Client: The target is the anti-sigma factor antagonist from Bacillota: MGFRKEIIEREGKPPIINLYGELDIYATQDFKNDSIELLKSSQDDLYLDFTNLDYIDSTGLGALISILKESQEIGKNIYLIEVNDRIRKLFKITQLEDMFKFIGEIDE

The starting nanobody is: EVQLVESGGGLVQTGGSLRLSCTASGSISRFVYMGWYRQVPGTQYELVAGIVSDGTTNYEDSVKGRFTISRDNAKNTLYLQMNSLKPEDTGMYYCAGLGRFEDALSWGQGTQVTVSS

Predicted starting complex, target first:
């Protein structure tokens, strides 16, 4: 199973994108574009849920950096939920960890 | 095997400018993310600036507005333009890149930048 995403828009609450499988070059452009469009159309911050995401390569990391840059330009935050240790390592070796907000659960 | 070689470091007075270059033995287009890192002896490496293959850049807060990262795929070179240099910018500067399937950075050997007060 490759990559799948599920966008959950919630009235009066930040939208969530649930991520499944492996985020790599074949899925990265659509993921990036959809996330940025959601940031621009929403009135709120964005949550990315990594609970069911097993793997990300450097193209996926690049997409996250691009989404972060867009969020900063429009004054919104992005939150990364339940990022596993394998994926977290990629942020650590590049020293990008402090640029992202990692949390264990959605703030209701 | 891609080798990264930095150049352009040197001694400069406070307020001066330097342009660092990082040339790759192979194509830098293989790197999805590239960055400049610096280290003062006895400290850990610090990310200074990064660039994604789509052109998106990121900077450490202390250099934002003073440093500019860029990459030229045709010349196979990553650059760091450093303006308004301060003594705190002194350190060994390393070029690094991350390929698509890699879980470790490819590092250059470094170039020294020394900013005198």
């Amino acid at each position: 199973m490759g990559f799948r995403k599920e966008i959950i828009e919630r009235e009066g609450k930040p939208p969530i994108i649930n991520l499944y499988g492996e985020l790599d070059i074949y899925a990265t452009q659509d993921f990036k574009n959809d996330s940025i469009e959601l940031l621009k159309s929403s009135q709120d911050d964005l949550y990315l849920d990594f609970t069911n995401l097993d793997y990300i390569d450097s193209t996926g990391l690049g997409a996250l950096i691009s989404i972060l840059k867009e969020s900063q330009e429009i004054g919104k935050n992005i939150y990364l939920i339940e990022v596993n240790d394998r994926i977290r390592k990629l942020f650590k070796i590049t020293q990008l960890e402090d640029m992202f907000k990692f949390i264990g659960e959605i703030d209701e | 095997e891609v080798q990264l070689v930095e150049s352009g470091g040197g001694l400069v007075q406070t307020g001066g400018s330097l342009r660092l270059s990082c040339t790759a033995s192979g194509s830098i287009s293989r790197f999805v993310y590239m960055g400049w890192y610096r280290q003062v002896p006895g400290t850990q490496y610090e990310l200074v600036a990064g660039i994604v293959s789509d052109g998106t850049t990121n900077y450490e807060d202390s250099v934002k507005g003073r440093f500019t990262i860029s990459r030229d795929n045709a010349k196979n070179t990553l650059y760091l333009q450093m303006n308004s240099l301060k003594p705190e910018d002194t350190g060994m500067y390393y070029c690094a890149g991350l390929g698509r399937f890699e879980d470790a950075l490819s590092w250059g050997q470094g170039t020294q930048v020394t900013v005198s007060s």

Consultant: Every structure and outcome here is a computed prediction, not a lab measurement.

Client: Numbering sequentially along each chain, tell me what the nanobody mutation E102W does to affinity.

Consultant: It's predicted to lower it. In CDR3, Glu102 only grazes target Leu90. Tryptophan hydrogen-bonds to the target's Ile56 backbone and lies against Asp57, Ser58, Leu61 and Leu90. However, binder Tyr33 loses target Thr94 and binder Leu98 loses target Leu90, so the ring may displace useful packing.

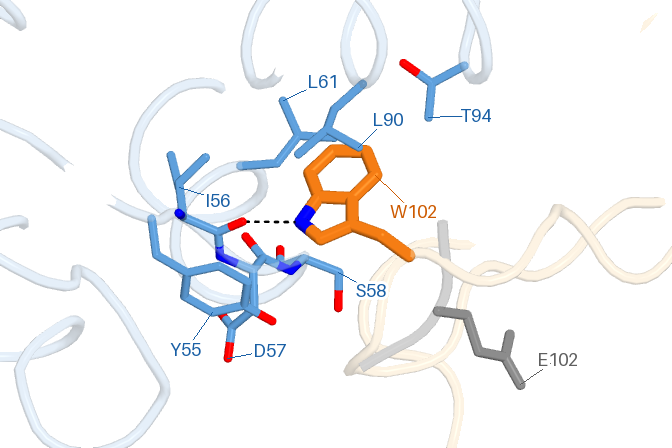
E102W near target Ile56, Ser58 and Leu90, with the old side chain gray, the new one orange and target residues blue. Each close-up shows one of several predicted models, with close polar atoms joined by dashes; only those that persist from model to model count as bonds in the text.

Client: Is V52L with R100G and D103E something I'd regret ordering?

Consultant: Probably; predicted binding gets far worse, with no reliable placement. In the current lead, Val52 in CDR2 touches target Gly62 and Ile65, while Arg100 in CDR3 forms a salt bridge with target Asp57. Glycine cannot make that bridge and may loosen the loop, though no mutation is isolated.

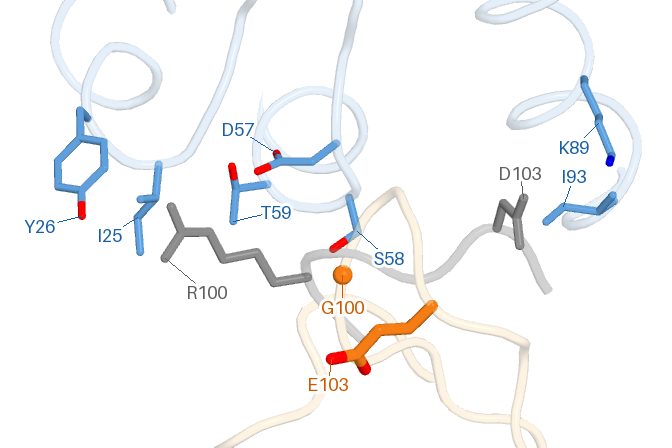
R100G and D103E laid onto the earlier pose, near target Asp57, Ser58 and Lys89.

Client: Is the Y33F, T56N, D103S, A104V mutant predicted to be the better binder?

Consultant: No, far worse, and its binding mode is uncertain. The original Tyr33 in CDR1 rests on target Ile65, Thr94 and Leu96, and binder Thr56 hydrogen-bonds to target Ser66. Disturbing either could matter, as could the more peripheral CDR3 changes.

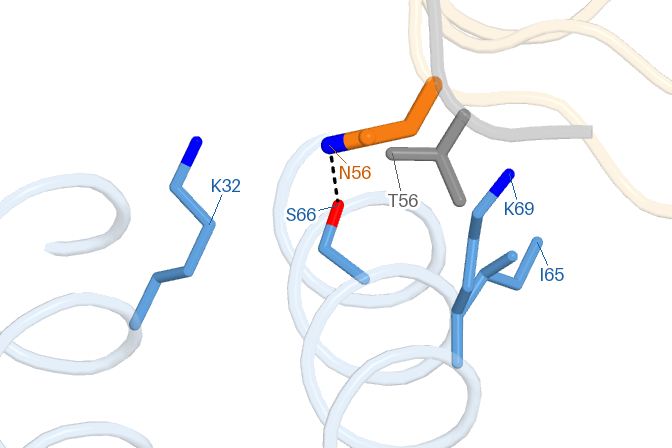
T56N beside target Ile65, Ser66 and Lys69.

Client: With V32L, is binding tightened or loosened?

Consultant: Greatly loosened, by the look of the prediction. Binder Val32 sits against target Ser58 and Thr59. Leucine's shape may fit poorly there, but no dependable complex emerges to show why.

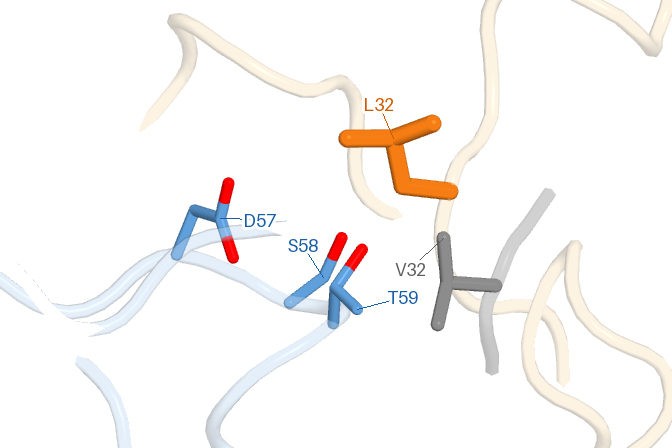
V32L beside target Asp57, Ser58 and Thr59.

Client: Do V32N, V52P and D103E render the binder less effective?

Consultant: Yes, far less in the model, which finds no convincing pose. Both valines meet the target's helix, around Thr59 and Gly62 respectively. Asparagine adds polarity and proline may distort CDR2, but their effects can't be separated.

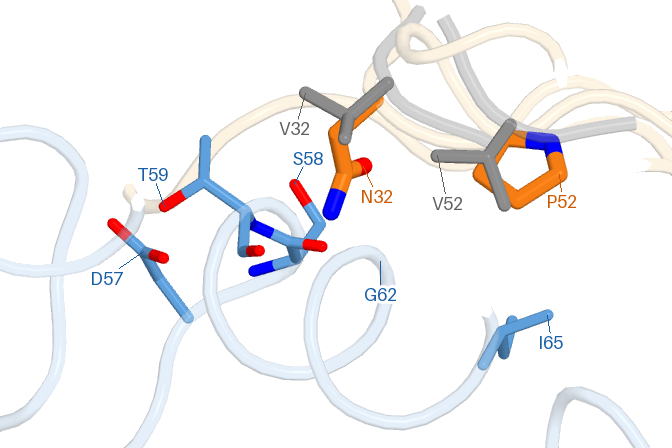
V32N and V52P laid onto the earlier pose, near target Thr59, Gly62 and Ile65.

Client: Tell me what D54E, T57V, N58G and D103E do to affinity.

Consultant: They sharply lower predicted affinity, leaving the docking unresolved. Binder Asp54 pairs with target Lys32 and hydrogen-bonds to Ser66, while binder Asn58 touches target Met99. A longer acid could miss its partners, and glycine has no side chain to pack.

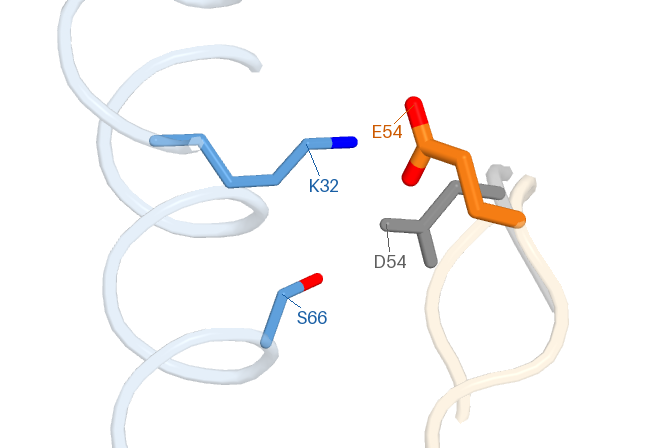
D54E beside target Lys32 and Ser66.

Client: Would I regret ordering V32E, Y33W, V52I and R100V together?

Consultant: No, predicted binding improves, and this becomes the current lead. Glu32 and Trp33 keep their predecessors' partners, while Ile52 keeps target Gly62 but loses Ile65. Val100 gives up the bridge to target Asp57 yet retains the backbone bonds to Ser58, so that bridge looks dispensable. Binder Leu105 also slips off target Thr94. The broader tryptophan may cover its largely hydrophobic patch better, but the gain belongs to the set.

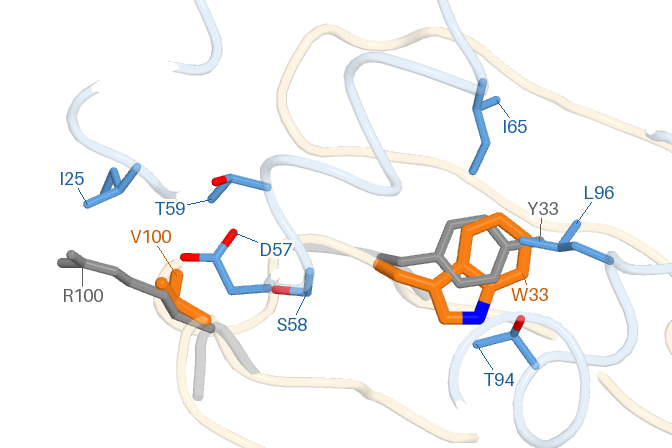
R100V and Y33W with target Asp57, Ser58, Ile65, Thr94 and Leu96.

Client: Is the F101E mutant predicted to be the better binder?

Consultant: No, predicted comparable, so Phe101 stays. It has no consistent partner, and glutamate only brushes target Tyr55 and Asp57, suggesting this side chain contributes little.

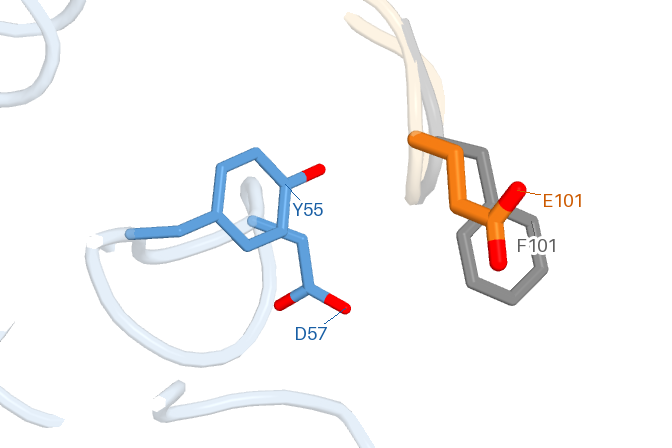
F101E near target Tyr55 and Asp57.

Client: With V100A, is binding tightened or loosened?

Consultant: Loosened, as modelled. Alanine loses valine's packing against target Ile25 and Thr59 and the bond to Ser58's backbone, although another bond to Ser58 survives. Some side-chain bulk probably helps seat CDR3.

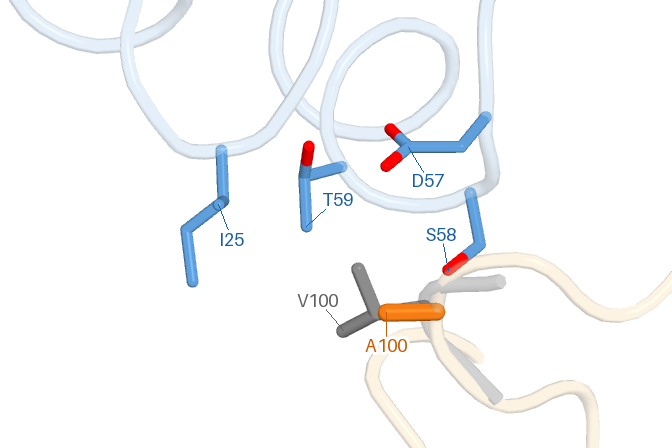
V100A near target Ile25, Ser58 and Thr59.

Client: Do W33Y, N58I and Y59W render the binder less effective?

Consultant: No, it's predicted to be more effective, and all three carry forward. Tyr33 keeps only target Thr94, losing Ile65 and Leu96. Ile58 reaches target Leu96 as well as Met99, while binder position 59 still just skims Met99. Matching isoleucine to those greasy residues plausibly helps, though it isn't tested alone.

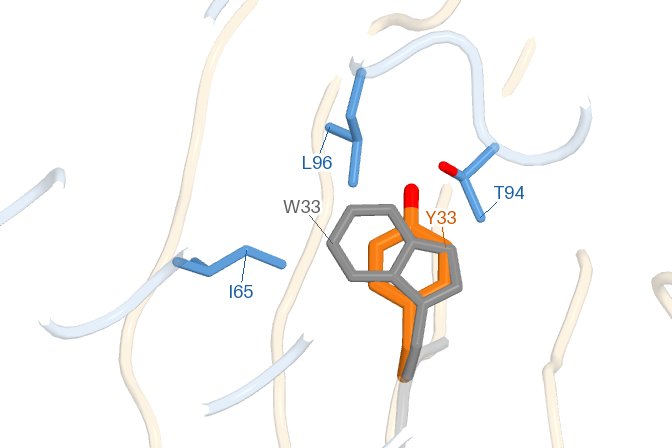
W33Y beside target Ile65, Thr94 and Leu96.

Client: Tell me what Y33L does to affinity.

Consultant: It's expected to lower it. Leucine still meets target Thr94, but binder Val100 loses its bond to the target's Ser58 backbone. An aromatic ring here may help position the neighbouring CDR3.

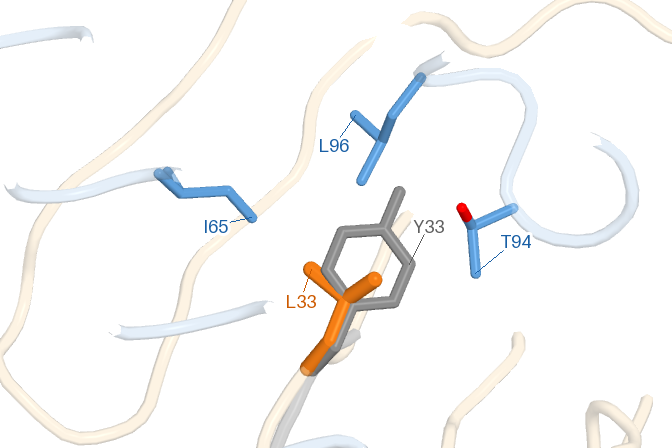
Y33L beside target Ile65, Thr94 and Leu96.

Client: Is D54Q with A104W and L105V an order I'd regret?

Consultant: Probably; computed binding is far worse. Neutral Gln54 reduces the salt bridge with target Lys32 to a hydrogen bond and loses Ser66. Val105 has no stable contact, and binder Val100 again loses the target's Ser58 backbone. New packing by Trp104 against target Ile93 and Thr94 apparently cannot compensate.

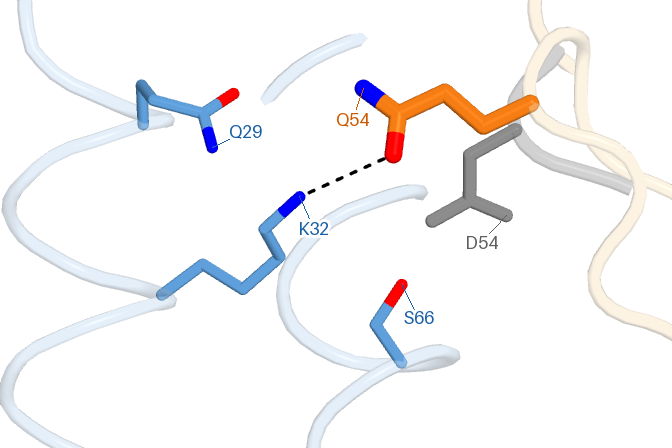
D54Q near target Gln29, Lys32 and Ser66.

Client: Is the E32D, L98P, F101L mutant predicted to bind better?

Consultant: No, far worse. The shorter Asp32 keeps target Thr59 but loses Ser58, Pro98 scarcely reaches target Ser58 and Leu90, and Leu101 stays peripheral. Despite some new packing elsewhere, binder Gly99 and Val100 lose their hydrogen bonds to Ser58. Proline may reshape CDR3, though the other mutations could contribute.

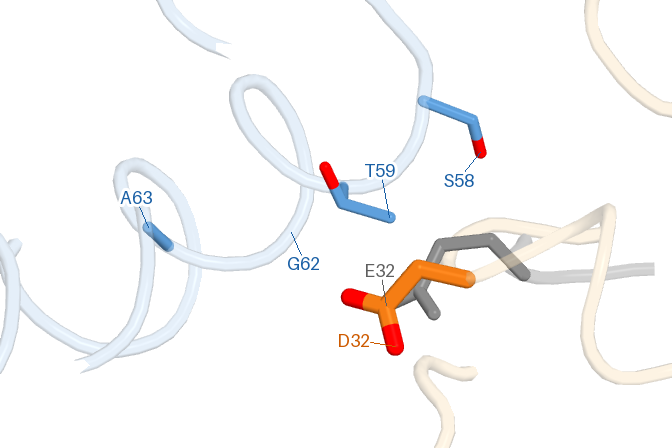
E32D near target Ser58, Thr59 and Gly62.

Client: Does L98F tighten or loosen binding?

Consultant: The prediction says it loosens it. Phenylalanine keeps target Ser58 and Leu90 and adds Leu61, Ile93 and Thr94, while binder Phe101 gains target Ile25. Yet binder Val100's bond to the Ser58 backbone disappears. The ring may buy extra contact at the cost of loop alignment.

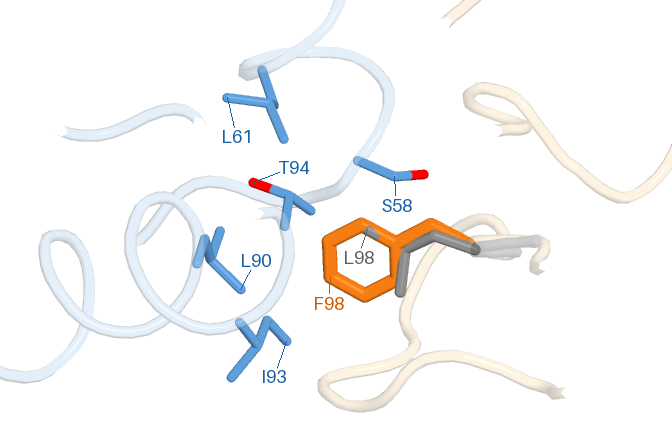
L98F among target Ser58, Leu61, Leu90, Ile93 and Thr94.

Client: Do E32R, T56R, T57Q and W59G make the binder less effective?

Consultant: Yes, predicted binding is far weaker, with no trustworthy pose. Binder Thr56 lies against target Lys69, which could repel arginine, and Arg32 might crowd target Ser58 and Thr59. Both explanations are conjecture.

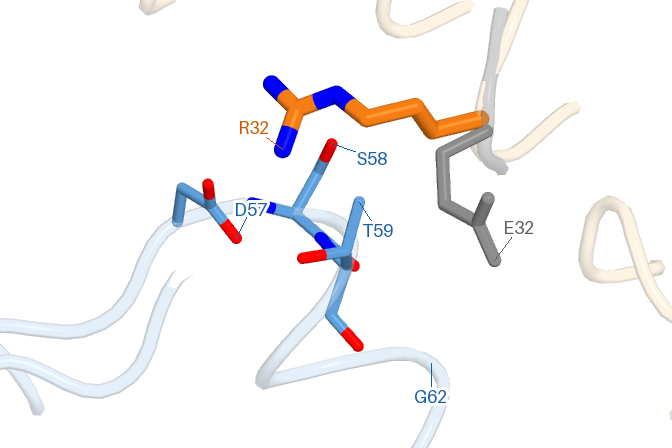
E32R laid onto the earlier pose, near target Asp57, Ser58, Thr59 and Gly62.

Client: Tell me what Y33W does to the current lead's affinity.

Consultant: It raises predicted affinity and is kept. Tyrosine packs only against target Thr94, whereas tryptophan also spans Ile65 and Leu96, probably burying more hydrophobic surface. This suggests the earlier mutant containing W33Y improved despite that mutation.

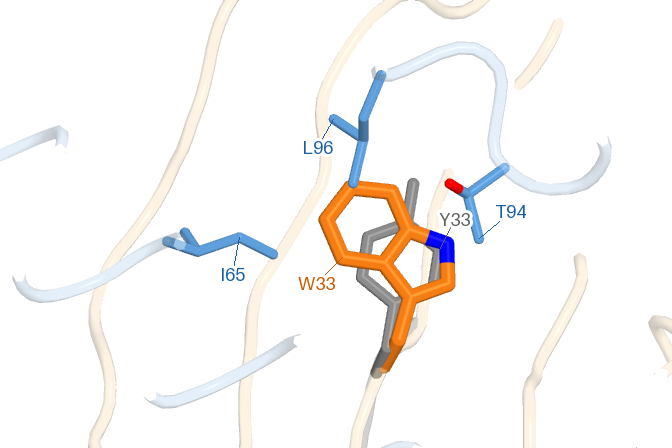
Y33W beside target Ile65, Thr94 and Leu96.

Client: Which design is best overall?

Consultant: The one carrying V32E, Y33W, V52I, N58I, Y59W and R100V. Its interface is confidently modelled, and it's predicted to bind far better than the start: EVQLVESGGGLVQTGGSLRLSCTASGSISRFEWMGWYRQVPGTQYELVAGIISDGTTIWEDSVKGRFTISRDNAKNTLYLQMNSLKPEDTGMYYCAGLGVFEDALSWGQGTQVTVSS

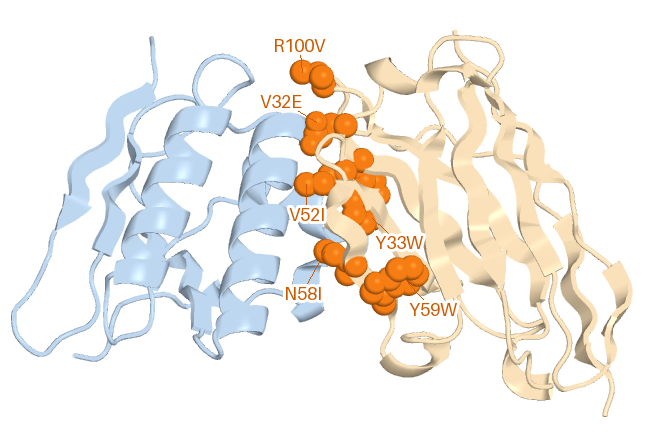
The final complex, with the target pale blue, the binder pale orange and side chains that differ from the start as orange spheres.

Client: What does this target want from a binder?

Consultant: The predictions favor a CDR3 whose backbone, at Gly99 and Val100, hydrogen-bonds to target Ser58, supported by leucine at 98 and valine over alanine at 100. They favor tryptophan at 33 across target Ile65, Thr94 and Leu96. Less directly, they support isoleucine at 58 against target Met99, and aspartate at 54 facing target Lys32 and Ser66. Binder Glu32 and Ile52 fit around target Gly62, while framework Tyr37, Tyr45 and Leu47 hold the target's Thr94 and Gln95.

They disfavor leucine at binder positions 32 or 33, phenylalanine at 98 and tryptophan at 102. Avoid bulk that adds contacts while disturbing existing packing or the backbone pairing with target Ser58.